Client: I have a nanobody and its target, fungal prefoldin subunit 4. How does the starting design sit?

Target: MLSKRMLSREEEAQIGEEKEKEKEDLEEISAELELADEDDKVPYRIGDSFFSLPVSEVQELLSSSVERINGNVESLGEKLSGLRDEMRELKAALYGRFGRSINLEA

Starting nanobody: EVQLVESGGGLVQPGGSLRLSCVGSGRTFIFYNIGWYRQAPGQEPEFLARITIVRTITYADSVKGRFTISRDLAKSTVYLQMDYLKPEDTAVYYCNAALLRRGNEAWGQGTQVTVSS

Predicted complex (target, then binder):
């Protein structure tokens, strides 16, 4: 049960890579929109619907999305770091209390 | 993070029609320029059609008037409608998602189209 709630180090790295890739994609898309005419309309998803919005509004929405991604990654990293510290403390307490005789499985 | 899956290929008689689908994944898929290419064995890929983020559509001369590209945003799908198919249209068809400024692109695995009597 604990393994289903805890992310492995590989899963943490994968999530971070996916978020960083999404951020890079959004930044590149924003730069691509600078090449478009300001009068052009671009589809943007809000909820379950798509809206045709001016390029300038979509660029603002993309910038806000990048800012949210940066905050989420930072918050996730802080949460994971805290969980790692908590696990380290628990392991040390168990080892200190029971020592080497607690070789639960080889 | 954009991944593409083509479908809709098959065997069809000359003069027939097929509709290919390119289903994209990822939240940014709708912003990519989506193109269709085909490749026969031993040949270089041939550009067929592209639809951009601002809905500009371009066709290769070889398929203009016979092929139509379109997009369904809700289904995250780009279609290639192929009419009046000829034996020389026989190839593996690929969709591609790309941004113009850098080589950030993805390709599907391809779908076989065979036009034969």

Consultant: It has no reliable placement on the target. All structures and outcomes here are model predictions, untested by experiment. Numbering runs sequentially along each chain, without an antibody scheme. Each candidate mutates the reference, the best nanobody so far, and is compared with it.

Client: What does Thr28Ala do in CDR1?

Consultant: With no settled pose, Thr28 has no known partner. The candidate ranks lower and remains unplaced, so contacts cannot explain the drop. The reference stands.

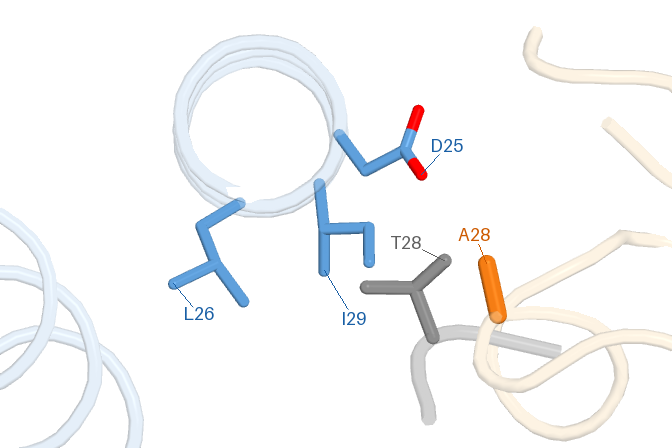
Thr28Ala near target Asp25, Leu26 and Ile29, with the old side chain gray, the new one orange and target residues blue. These views use one predicted model apiece and draw its polar contacts as dashes; the text follows the consensus of the predictions, so the two can differ.

Client: And Leu100Lys, in CDR3?

Consultant: Leu100 has no assignable contacts either. Predicted affinity is essentially unchanged, and the pose is still uncertain, so leucine stays.

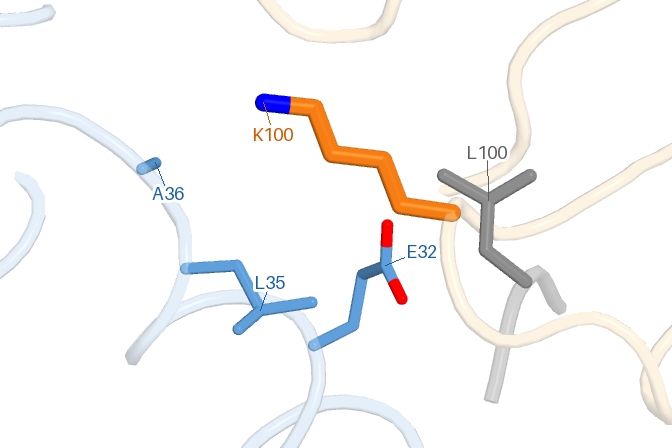
Leu100Lys with target Glu32, Leu35 and Ala36.

Client: What about Arg102Val in the same loop?

Consultant: Arg102 likewise has no defined partner. This candidate is predicted to bind far better and becomes the reference. A credible pose appears, with Val102 against target Glu28. Perhaps a compact side chain lets the loop settle on that helix where a long, flexible one does not.

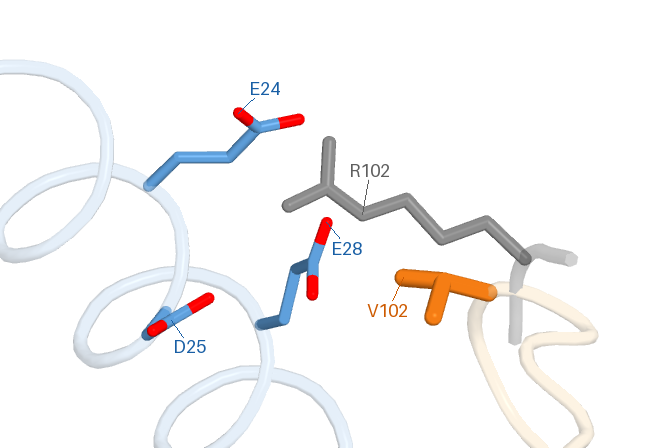
Arg102Val with target Glu24, Asp25 and Glu28.

Client: How does Asn104Lys fare, also in CDR3?

Consultant: Asn104 hydrogen-bonds to target Glu28. Predicted affinity increases, and the mutation is kept. Lys104 rests against Glu28 and forms a salt bridge with it. Pairing opposite charges seems to outweigh both the nearby positive charge of target Lys21 and the loss of binder Arg101's hydrogen bond to the target's Ala31 backbone.

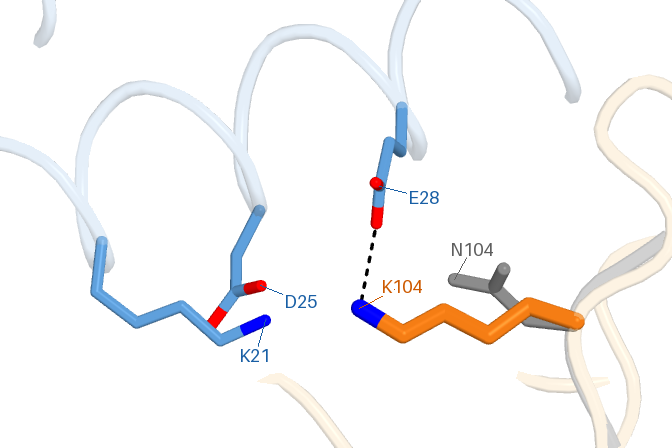
Asn104Lys with target Lys21, Asp25 and Glu28.

Client: What happens with Leu100Asn?

Consultant: In this pose, Leu100 hydrogen-bonds through its backbone to target Glu32. The candidate ranks level with the reference, which stays. Asn100 makes the same bond, presumably because that bond does not involve the side chain.

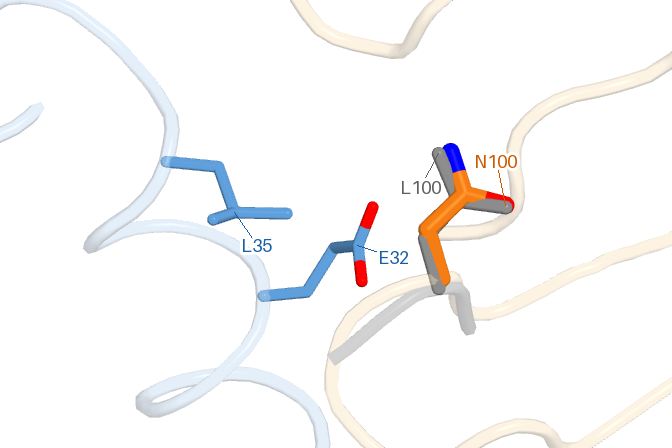
Leu100Asn with target Glu32 and Leu35.

Client: And Arg101Glu next door?

Consultant: Arg101 lies against target Ala31 and Leu35, forms a salt bridge with Glu34, and bonds through its backbone to Glu32. The mutation is expected to hurt and is dropped. Glu101 preserves the packing and backbone bond but loses the salt bridge, suggesting that charge matters on this acidic helix.

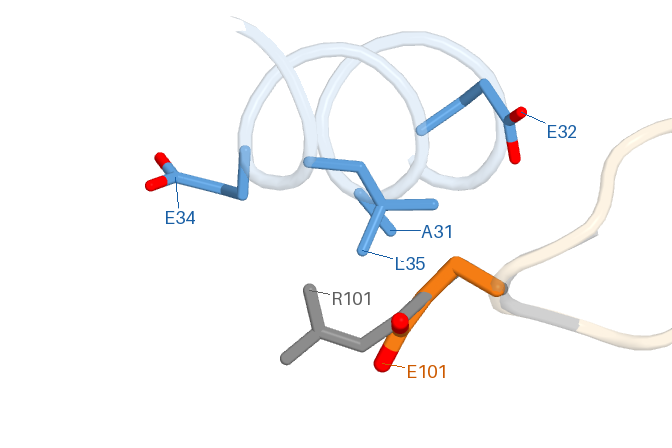
Arg101Glu with target Ala31, Glu32, Glu34 and Leu35.

Client: What about Ile30Leu/Asn33Gly in CDR1?

Consultant: Ile30 touches target Phe50, and Asn33 hydrogen-bonds to target Glu32. The pair makes little difference in silico and is not kept. Leu30 still meets Phe50, while Gly33 has no lasting contact. The hydrogen bond may be dispensable, although the two mutations could offset each other.

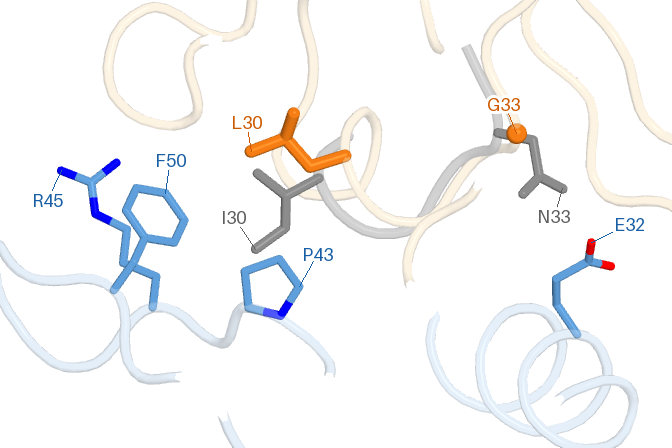
Ile30Leu/Asn33Gly with target Glu32, Pro43, Arg45 and Phe50.

Client: How does Phe31Gly/Arg101Trp compare?

Consultant: Phe31, in CDR1, nestles against target Ile29, Val42 and Tyr44, while Arg101 has its helix contacts, including the Glu34 bridge. Predicted affinity decreases sharply, so the reference holds. The model can no longer place the nanobody reliably. Removing a hydrophobic ring and swapping a charge for bulk could each contribute.

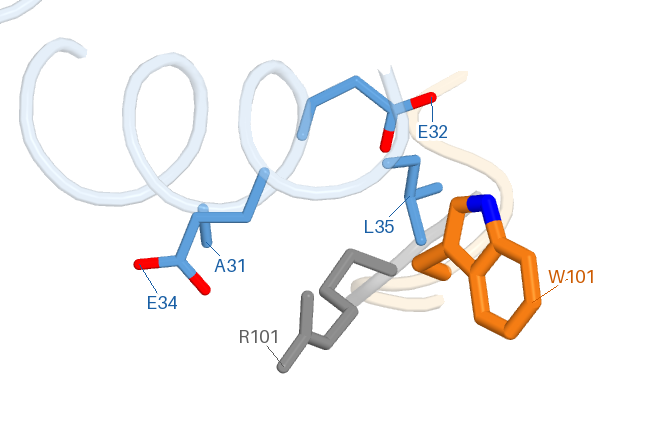
Arg101Trp, laid onto the earlier design's pose, with target Ala31, Glu32, Glu34 and Leu35.

Client: And Thr28Tyr/Ile53Val?

Consultant: Thr28 now touches target Ile29, and Ile53, in CDR2, contacts target Leu33 and Val42. The candidate outperforms the reference in silico and replaces it. Tyr28 lies along the target's Glu22, Asp25, Leu26 and Ile29, hydrogen-bonding to Glu22. Val53 keeps the isoleucine's partners, and binder Phe31 gains target Val58. A ring with a polar tip plausibly suits this partly greasy, partly acidic surface, but neither mutation is tested alone.

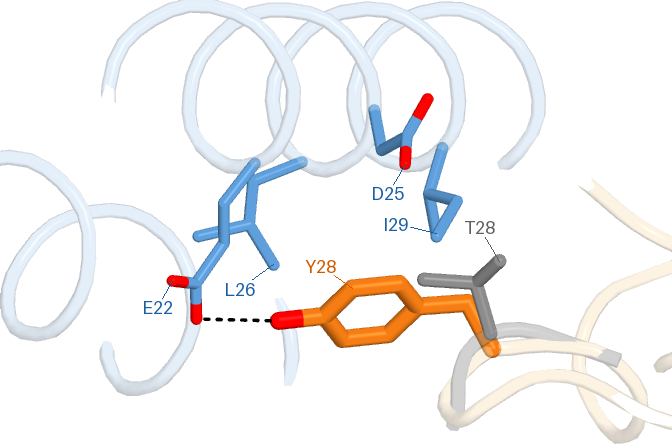
Thr28Tyr with target Glu22, Asp25, Leu26 and Ile29.

Client: What does Arg101Ile/Lys104Gly do?

Consultant: Arg101 bridges to target Glu34, and Lys104 now to both Asp25 and Glu28. The candidate ranks far lower and is set aside. Ile101 retains the packing and backbone bond but no bridge, and Gly104 has no stable contact. Binder Leu100 gains target Leu35, while binder Val53 loses Leu33. Removing both positive charges is the likely cost.

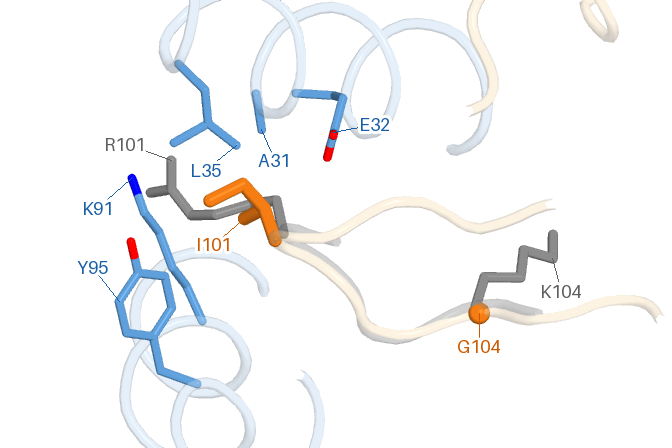
Arg101Ile/Lys104Gly, with the old binder laid onto the new pose, and target Ala31, Glu32, Leu35, Lys91 and Tyr95.

Client: What about Leu99Met/Lys104Met?

Consultant: Leu99, in CDR3, sits against target Glu28 and Glu32, and Lys104 holds its salt bridges. This version is predicted to bind much worse, leaving the reference in place. Met99 adds target Ile29, but Met104 only grazes Glu28, and binder Val53 loses target Val42. Methionine offers length without charge, which probably matters at 104, though Met99 may share responsibility.

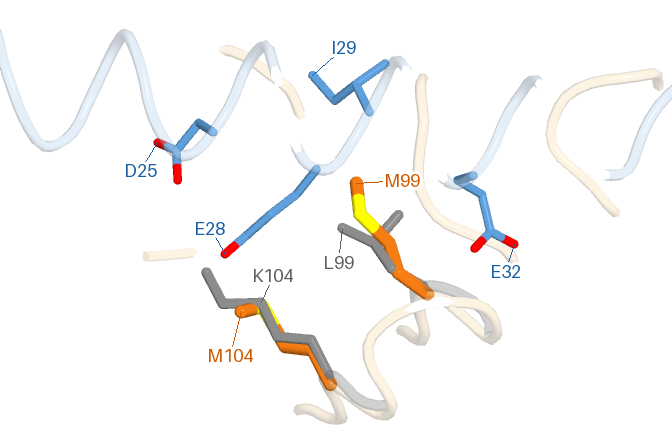
Leu99Met/Lys104Met with target Asp25, Glu28, Ile29 and Glu32.

Client: And Tyr28Pro/Leu99Met?

Consultant: Tyr28 spans the target helix from Glu22 to Ile29, with Leu99 on Glu28 and Glu32. The pair underperforms heavily in silico and is discarded. Pro28 reaches only Ile29, which Met99 again adds. Binder Arg27 shifts its salt bridge from target Glu22 to Asp25, binder Glu1 loses its bridge to Lys21, and binder Phe31 loses Val58. Losing the ring and constraining the loop could explain this, but Met99 appears in both this and the previous drop, so it remains suspect.

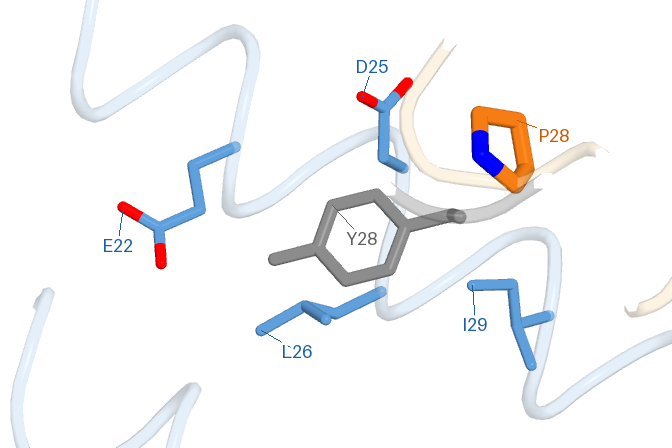
Tyr28Pro with target Glu22, Asp25, Leu26 and Ile29.

Client: How does Ile30Ala/Val54Phe fare?

Consultant: Ile30 contacts target Phe50, and Val54, in CDR2, touches only target Asp40. Together the mutations are expected to help, giving a new reference. Ala30 still meets Phe50, while Phe54 reaches the target's Leu33, Leu35, Ala36, Asp40, Val42 and Val55. Binder Phe31 trades target Val42 for Leu33. The larger ring probably fills hydrophobic space between helix and strand, though its effect is not separated from alanine's.

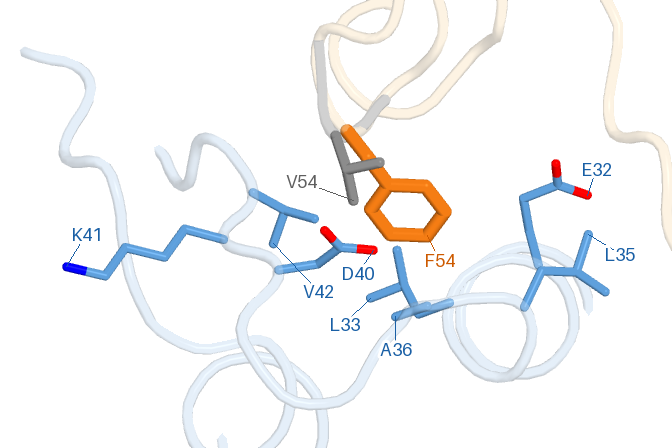
Val54Phe with target Glu32, Leu33, Leu35, Ala36, Asp40, Lys41 and Val42.

Client: What happens with Lys104Arg?

Consultant: Lys104 pairs with target Asp25 and Glu28. Predicted affinity holds about steady, so lysine stays. Arg104 bridges to Glu24 and Glu28 instead, close to the like charge of target Lys21. Either positive side chain seems able to find partners in this acidic cluster.

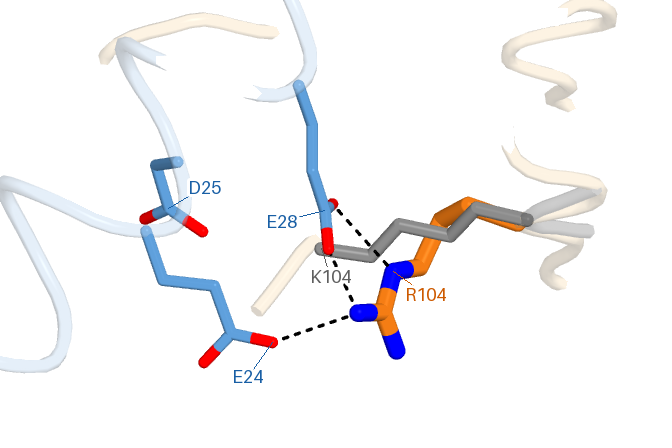
Lys104Arg with target Glu24, Asp25 and Glu28.

Client: And Leu100Tyr?

Consultant: Leu100 still offers only its backbone bond to target Glu32. The ranking hardly moves, and the reference is unchanged. Tyr100 keeps that bond and adds nothing, consistent with a side chain that plays little part in the interface.

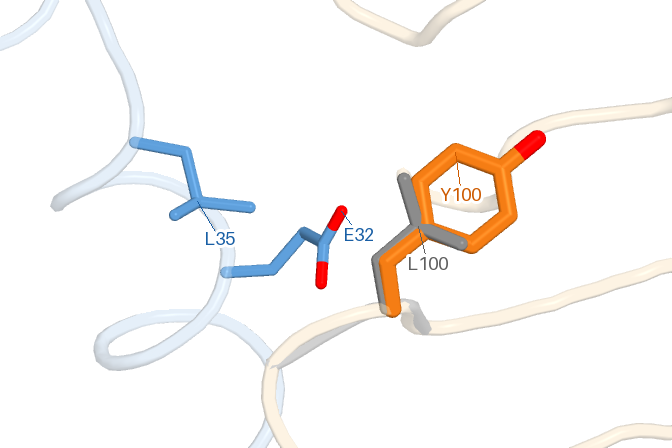
Leu100Tyr with target Glu32 and Leu35.

Client: What about Phe31Ser?

Consultant: Phe31 is surrounded by target Ile29, Leu33, Tyr44 and Val58. The candidate is predicted to bind worse, so phenylalanine remains. Ser31 touches only Ile29. This single mutation suggests that a small polar residue leaves the hydrophobic patch underfilled.

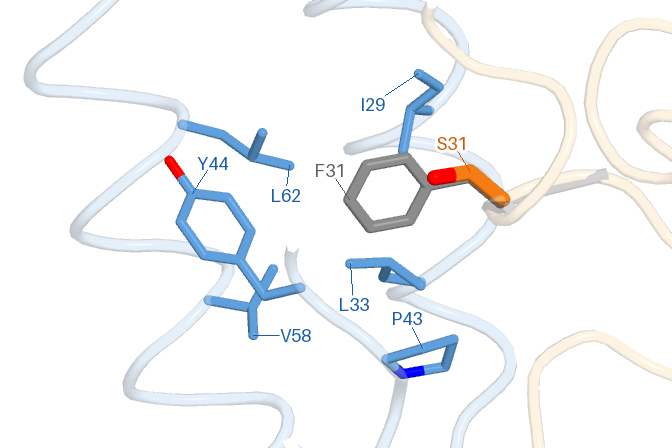
Phe31Ser with target Ile29, Leu33, Pro43, Tyr44, Val58 and Leu62.

Client: How does Asn33Asp/Phe54Tyr compare?

Consultant: Asn33 hydrogen-bonds to target Glu32, and Phe54 occupies the patch around target Leu33 and Val42. The combination ranks lower and is not adopted. Asp33 puts a negative charge beside Glu32, and Tyr54 loses Leu35 and Val55. Binder Val53 trades target Leu33 for Pro43, while binder Arg101 and Val102 gain packing on Glu32 and Ala31, respectively. Charge repulsion, a hydroxyl in greasy surroundings, or both could be responsible.

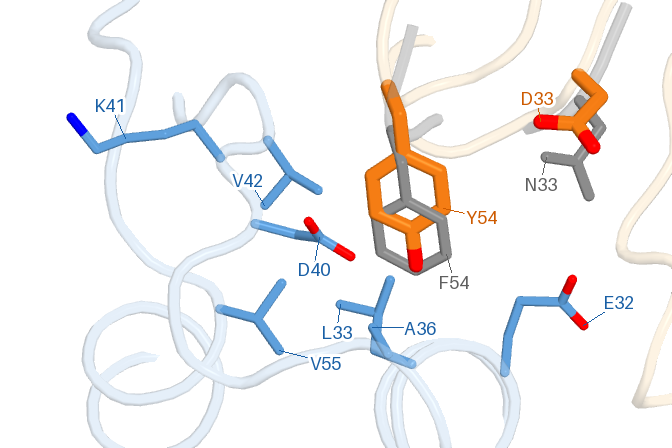
Asn33Asp/Phe54Tyr with target Glu32, Leu33, Ala36, Asp40, Lys41, Val42 and Val55.

Client: Which design is best overall?

Consultant: The one carrying Thr28Tyr/Ile30Ala/Ile53Val/Val54Phe/Arg102Val/Asn104Lys. It has a confidently modelled interface and is predicted to bind far better than the start.

Final nanobody: EVQLVESGGGLVQPGGSLRLSCVGSGRYFAFYNIGWYRQAPGQEPEFLARITVFRTITYADSVKGRFTISRDLAKSTVYLQMDYLKPEDTAVYYCNAALLRVGKEAWGQGTQVTVSS

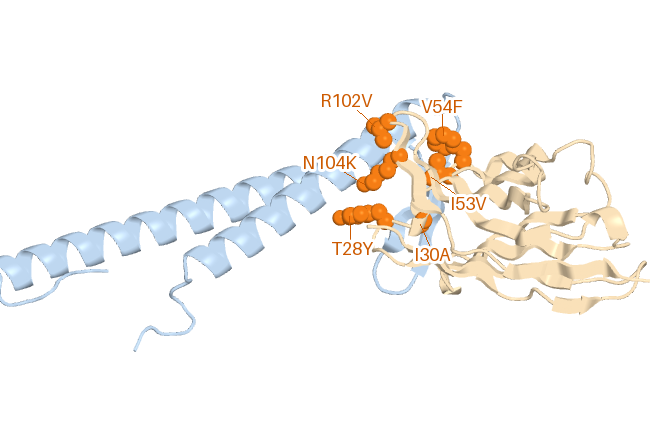
The final complex, with the target pale blue, the binder pale orange and side chains that differ from the start as orange spheres.

Client: So what does this target want from a binder?

Consultant: The predictions favor positive charges along its acidic helix: arginine at binder position 101 for target Glu34, and lysine or arginine at 104 for the cluster around Glu28. Between them, compact valine at 102 is strongly preferred to arginine. Binder Arg27 also pairs with target Glu22.

They also favor aromatic rings on the hydrophobic surface: Phe31 against target Ile29, Leu33, Tyr44 and Val58, Phe54 between helix and strand, and Tyr28 along the helix near Leu26. Evidence for the last two comes from paired mutations. Binder Leu99, Val53 and framework Leu73 supply further packing, the last on target Pro43 and Phe50. Position 100 tolerates varied side chains, and 30 appears to accept small or larger aliphatic ones.

The predictions argue against an acid at binder position 101 and against shrinking Phe31. On the evidence of paired mutations alone, they also discourage uncharged residues at 101, glycine or methionine at 104, proline at 28, methionine at 99, and aspartate at 33 combined with tyrosine at 54.